Engineer: A helix-borne leucine, flanked by a lysine and an alanine, marks the site on our target, a putative methylated DNA-protein cysteine methyltransferase from Gammaproteobacteria, possibly just one domain of it.

The target sequence: MNDSQKIYQVLHSIPKGRLCSYGEVAKLAGLPGKARWVGKLLSQLPADSKLPWFRVINAQGKISFPPGSESHSRQLNHLIEEGSADHQGKILWRECRWC

The starting nanobody: QVQLVESGGGLVQAGGSLRLACIASGRTSRLYYYAWFRQAPGKEREFVAAIIWVTGVAYYGESVKGRFTISRDNAKNTVYLQMNRLKPEDTAVYFCAAASRIIDDFYDPSNWNFWGQGTQVTVSS

How do they meet?

Analyst: That leucine is the target's L28, and all the nanobody's binding loops, CDR1, CDR2 and CDR3, reach it. Nearby lie helical K6, Q9, V10, S13, E24 and K27, and loop residues R18, G30, W98 and C99. Numbering is sequential along each chain, with no antibody scheme. Every structure and binding verdict here comes from computation, and none from experiment.

Engineer: The first trial swaps I to V at position 102, in CDR3. The isoleucine rests against the target's K27, L28 and C99.

Analyst: The variant ranks lower than the start, which stays the current lead. No reliable pose emerges. Valine is a carbon smaller and may leave a gap in these surroundings.

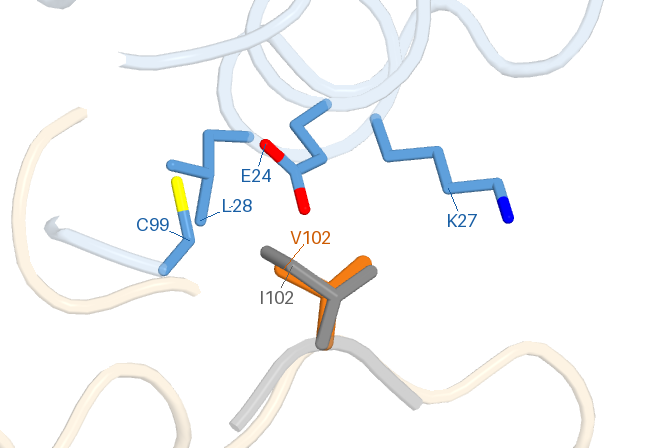
The I to V swap at binder position 102 near target E24, K27, L28 and C99, with the old side chain gray, the new one orange and the target's residues blue. The close-ups each come from a single predicted structure, whose polar contacts are dashed; the description keeps to bonds found in a majority of the models.

Engineer: What about I to L at position 102, facing the same patch?

Analyst: That is predicted to bind more tightly and becomes the current lead. Leucine keeps isoleucine's contacts and adds the target's E24, though the binder's T55 loses touch with target A29. Branching farther from the backbone may suit the space available here.

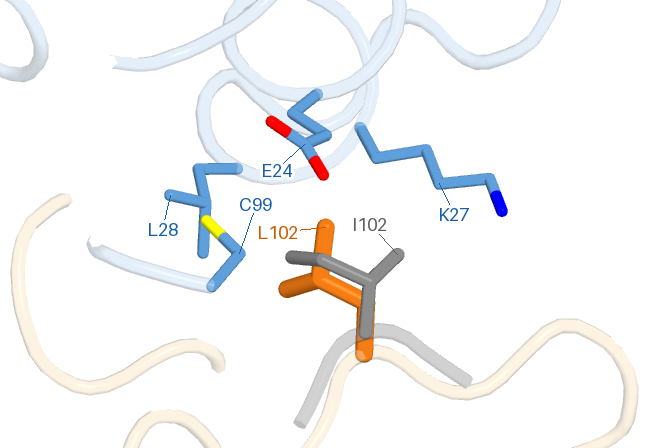
The I to L swap at binder position 102, with target E24, K27, L28 and C99.

Engineer: Take R to E at position 30, in CDR1. The arginine lies against target W98 and hydrogen-bonds to its backbone, close to the like charge of target R18.

Analyst: The swap is predicted to diminish binding, so it is dropped. An opposite charge beside R18 looks attractive on paper, but there is no trustworthy pose. Glutamate may be poorly suited to a spot near backbone oxygens.

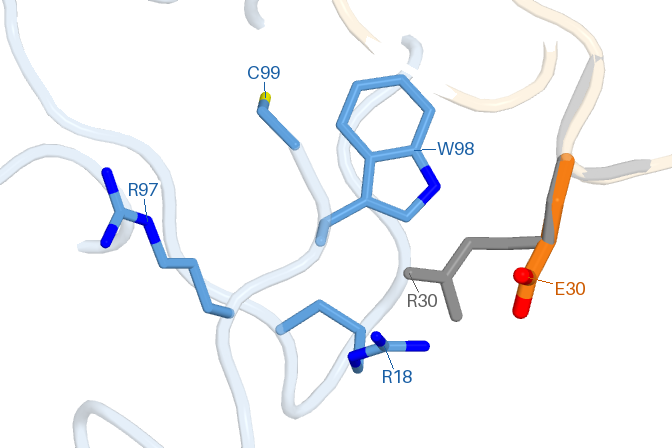
The R to E swap at binder position 30, with target R18, R97, W98 and C99.

Engineer: And Y to L at position 32, also in CDR1? The tyrosine touches target L28, W98 and C99, and hydrogen-bonds to the W98 backbone.

Analyst: This one ranks higher and takes over as the current lead, carrying L102 with it. Yet the new leucine only grazes L28, so its contacts don't explain the gain. Perhaps removing the ring lets the surrounding loops settle more comfortably.

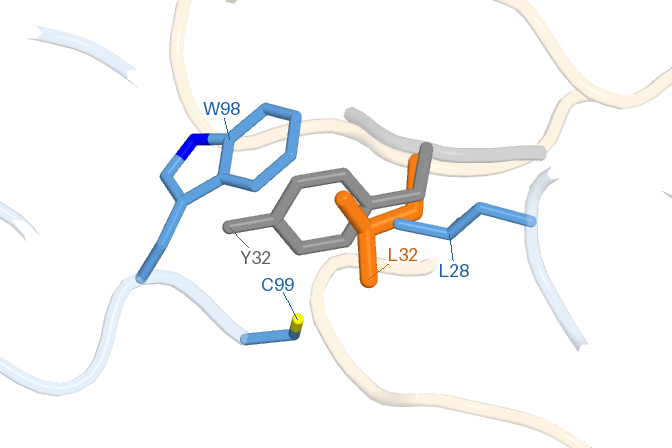
The Y to L swap at binder position 32, with target L28, W98 and C99.

Engineer: In CDR2, the valine at 57 sits against the target's K6 and G30. How does V to L at position 57 fare?

Analyst: It is predicted to bind much more weakly, and the valine stays. The pose becomes uncertain. Glycine has no side chain, so the binder approaches the target's backbone there, and a longer residue may not fit.

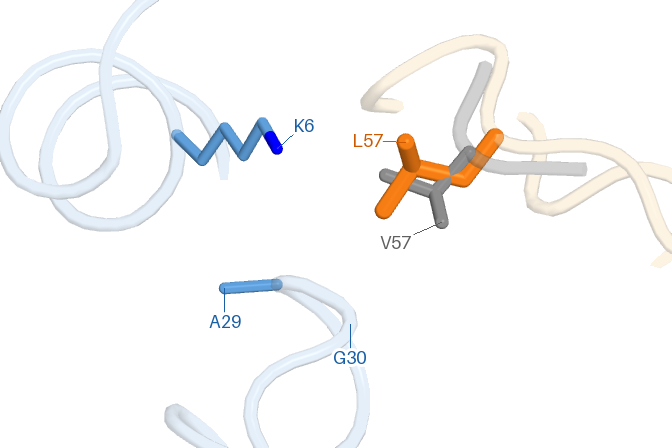
The V to L swap at binder position 57, with target K6, A29 and G30.

Engineer: Then I to V at position 52, where the CDR2 isoleucine leans on target L28?

Analyst: The design ranks far lower, so I52 is kept. Valine still touches L28, and the contacts alone don't account for the drop. My inference is that isoleucine's extra carbon completes a snug hydrophobic fit.

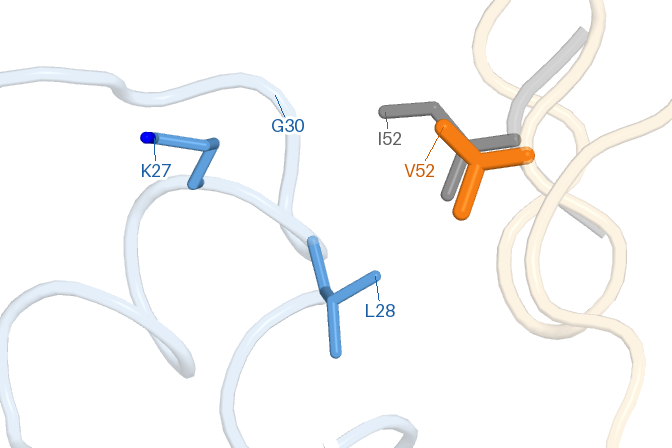
The I to V swap at binder position 52, with target K27, L28 and G30.

Engineer: Consider R to G at position 30. In the current lead, that arginine still bonds to the target's W98 backbone and sits near R18.

Analyst: Predicted binding is essentially unchanged, and the current lead stands. Glycine makes no lasting contact with the target. Losing the hydrogen bond may be offset by losing the charge repulsion. It also suggests that glutamate's trouble lies in what it adds, although that trial still has tyrosine at binder position 32.

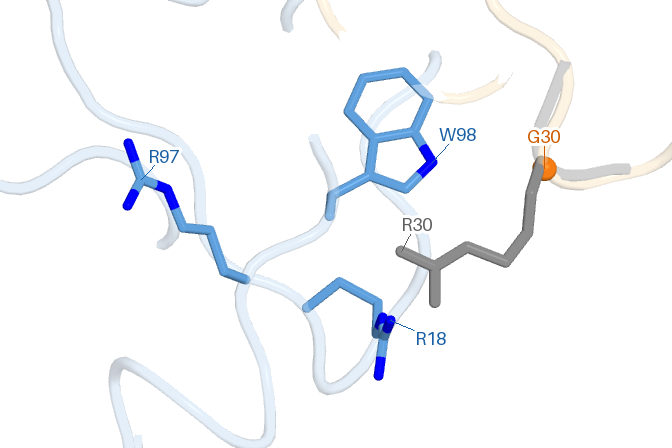
The R to G swap at binder position 30, with target R18, R97 and W98.

Engineer: How about I to L at position 52, again replacing the contact with target L28?

Analyst: Predicted binding diminishes sharply, with no dependable pose, and the swap is discarded. Leucine matches isoleucine in size but branches differently. Together with the valine result, this suggests the position needs both the volume and the shape of isoleucine.

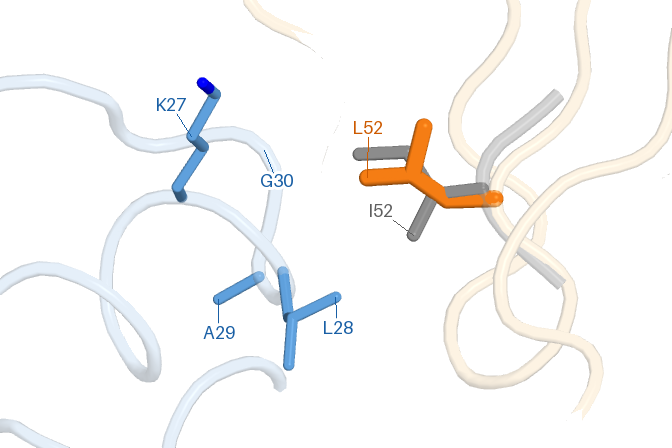
The I to L swap at binder position 52, with target K27, L28, A29 and G30.

Engineer: This trial swaps T to Y at position 55, in CDR2. The threonine touches target K6 and hydrogen-bonds to the backbone of L28.

Analyst: It ranks far below the current lead and is set aside. No clear pose is found. Tyrosine also has a hydroxyl, but at the far end of a ring, probably too distant to make the same backbone bond.

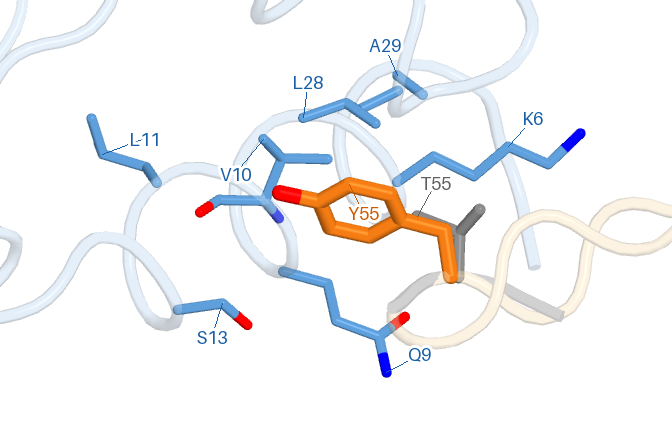
The T to Y swap at binder position 55, laid onto the earlier design's pose, with target K6, Q9, V10, L11, S13, L28 and A29.

Engineer: What happens with L to R at position 102? The leucine contacts target E24, K27, L28 and C99.

Analyst: The model predicts much weaker binding, so leucine remains. Arginine might in principle pair with E24, but no convincing pose supports that. It probably brings an unwelcome charge next to K27 and hydrophobic L28.

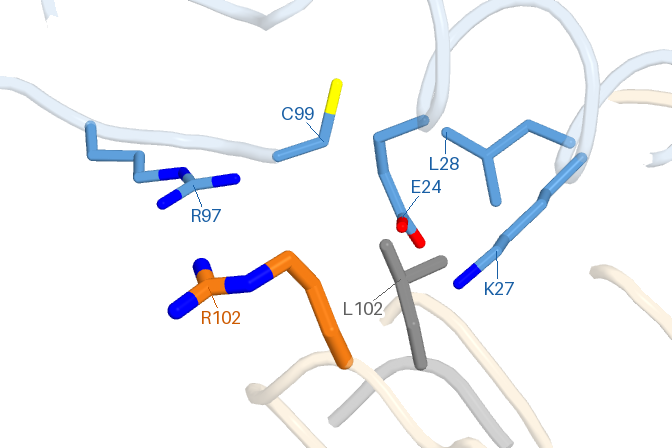
The L to R swap at binder position 102, with target E24, K27, L28, R97 and C99.

Engineer: And T to W at position 55, replacing the threonine that meets target K6 and the L28 backbone?

Analyst: That ranks far lower, and T55 is retained. The binder's placement is unresolved. As with tyrosine, a large ring likely crowds a spot where a small polar side chain can tuck against the helix.

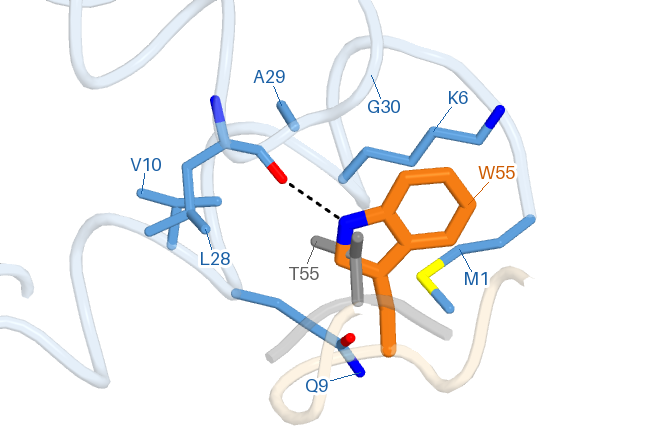
The T to W swap at binder position 55, with target M1, K6, Q9, V10, L28, A29 and G30.

Engineer: The CDR2 tyrosine at 59 only brushes target G30. What does Y to I at position 59 do?

Analyst: It is predicted to diminish binding greatly and is not carried forward. Isoleucine has no consistent target contact, while the binder's L32 picks up target C99. Those changes don't explain so large a loss. The tyrosine may help support its own loop.

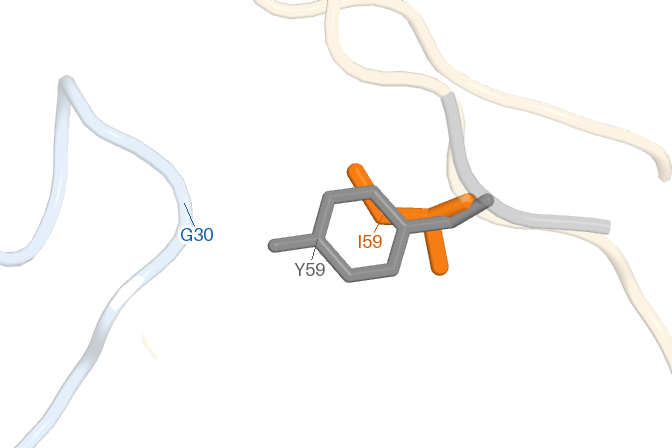
The Y to I swap at binder position 59, with target G30.

Engineer: Now V to W at position 54, in CDR2. The valine nestles against target Q9, V10 and S13, with a backbone hydrogen bond to Q9.

Analyst: Much weaker binding is predicted, so the current lead holds. The variant has no credible pose. Tryptophan may push the loop off this helix, which would cost the backbone bond too.

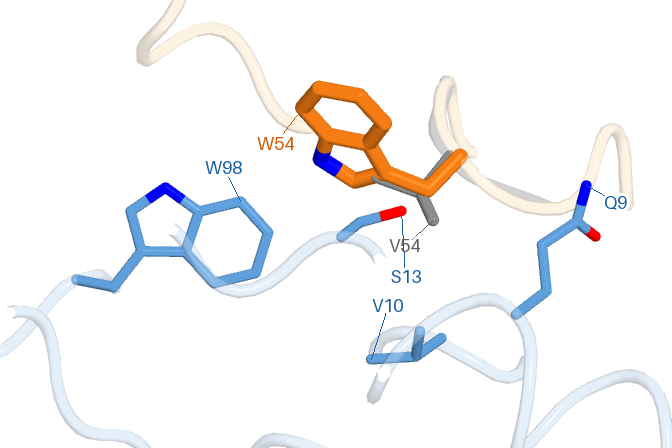
The V to W swap at binder position 54, with target Q9, V10, S13 and W98.

Engineer: What of L to F at position 102, in the patch formed by target E24, K27, L28 and C99?

Analyst: Phenylalanine ranks lower and is not kept. It reaches the same residues as leucine, so the difference is presumably in fit, with a flat, rigid ring sitting less well than a branched aliphatic chain.

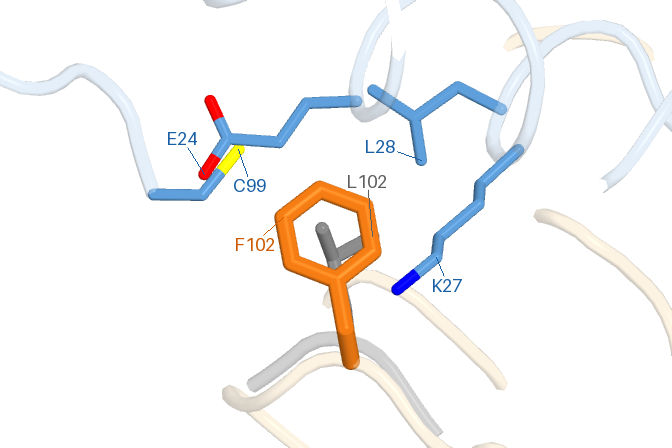
The L to F swap at binder position 102, with target E24, K27, L28 and C99.

Engineer: Suppose we swap V to K at position 54, where valine meets target Q9, V10 and S13.

Analyst: The ranking falls far lower, and valine stays. No firm pose results. Lysine is long and charged, likely a poor match for a close approach to hydrophobic V10.

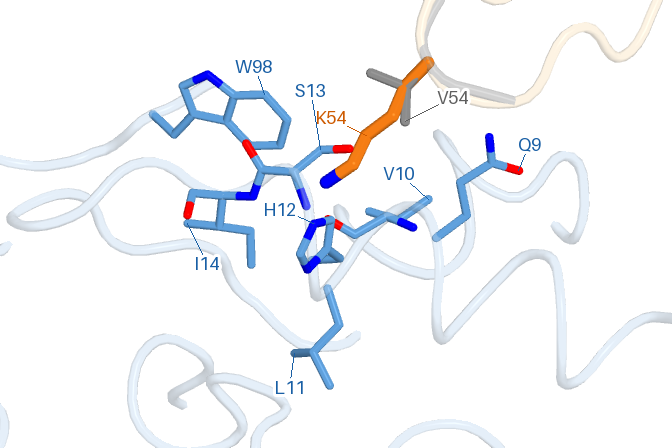
The V to K swap at binder position 54, laid onto the earlier design's pose, with target Q9, V10, L11, H12, S13, I14 and W98.

Engineer: And V to Y at position 54, against that same stretch of target helix?

Analyst: It is predicted to bind far more weakly and is dropped, again without a reliable pose. Tryptophan, lysine and tyrosine differ in chemistry but all exceed valine in size, so limited room is the simplest inference.

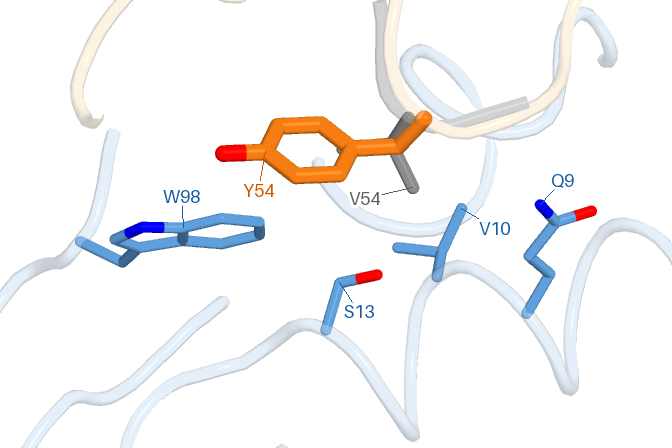
The V to Y swap at binder position 54, with target Q9, V10, S13 and W98.

Engineer: How does L to V at position 102 fare, with leucine touching target E24, K27, L28 and C99?

Analyst: The swap is predicted to boost binding, and it becomes the current lead. Valine keeps those contacts. In addition, the binder's L32 now presses on target W98 and C99, and its Y33 reaches L28. Recall that valine here ranks lower in the first trial. The only sequence difference is leucine in place of tyrosine at binder position 32, so the positions appear coupled. With both side chains smaller, CDR1 may be able to move closer to the target.

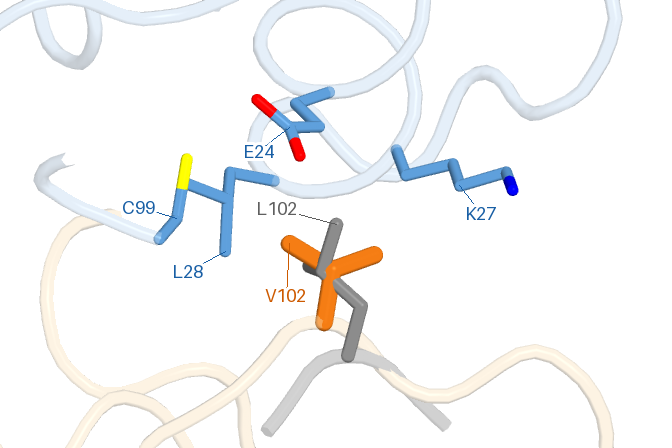
The L to V swap at binder position 102, with target E24, K27, L28 and C99.

Engineer: Take Y to T at position 59. The tyrosine lightly touches target G30 and P32.

Analyst: That ranks lower, so Y59 stays. Threonine makes no sustained contact with the target. As with isoleucine, the faint contacts lost say little, and the ring may matter for structural support.

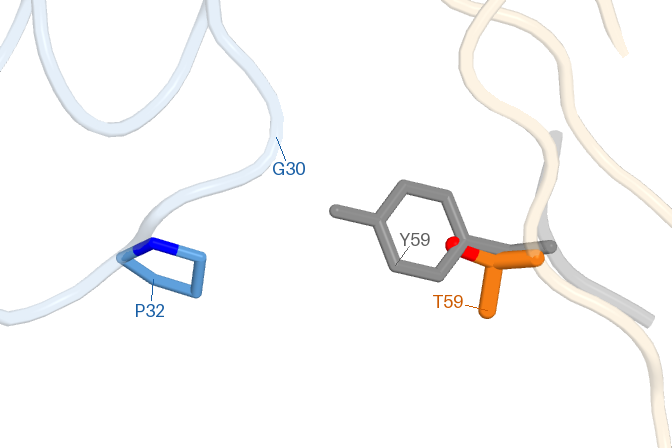
The Y to T swap at binder position 59, with target G30 and P32.

Engineer: Which design comes out best overall?

Analyst: The one with Y to L at position 32 and I to V at position 102. It ranks far higher than the start, and its predicted interface is moderately confident.

Its sequence: QVQLVESGGGLVQAGGSLRLACIASGRTSRLLYYAWFRQAPGKEREFVAAIIWVTGVAYYGESVKGRFTISRDNAKNTVYLQMNRLKPEDTAVYFCAAASRVIDDFYDPSNWNFWGQGTQVTVSS

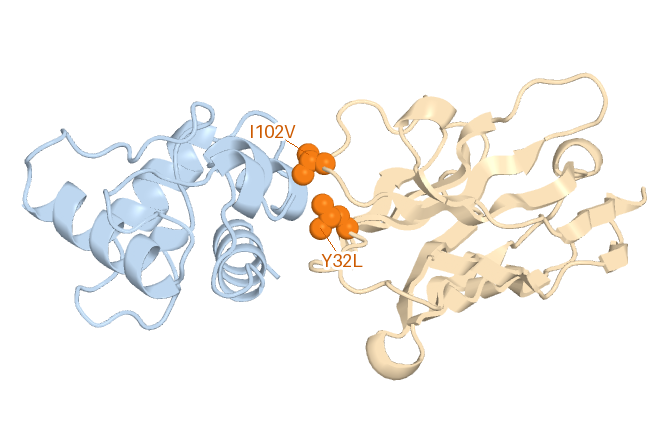
The whole final complex, with the target pale blue, the binder pale orange and the side chains that differ from the start as orange spheres.

Engineer: So what does this target want from a binder?

Analyst: The predictions favor close, mostly aliphatic packing around target L28, supplied by the binder's L32, Y33, I52 and V102. Position 52 prefers isoleucine over even its near relatives. Positions 32 and 102 are best chosen together, since valine at 102 is favored with leucine at 32 and disfavored with tyrosine there.

In CDR2, the predictions favor compact side chains: V54 against target Q9, V10 and S13, T55 bonding to the L28 backbone, and V57 beside K6 and G30. The binder's Y59 is worth keeping despite its light contact. Its D104 forms a salt bridge with target K27, though no trial tests it, and position 30 accepts arginine or glycine.

What they disfavor is extra bulk at binder positions 54, 55 and 57, arginine or phenylalanine at 102, and glutamate at 30.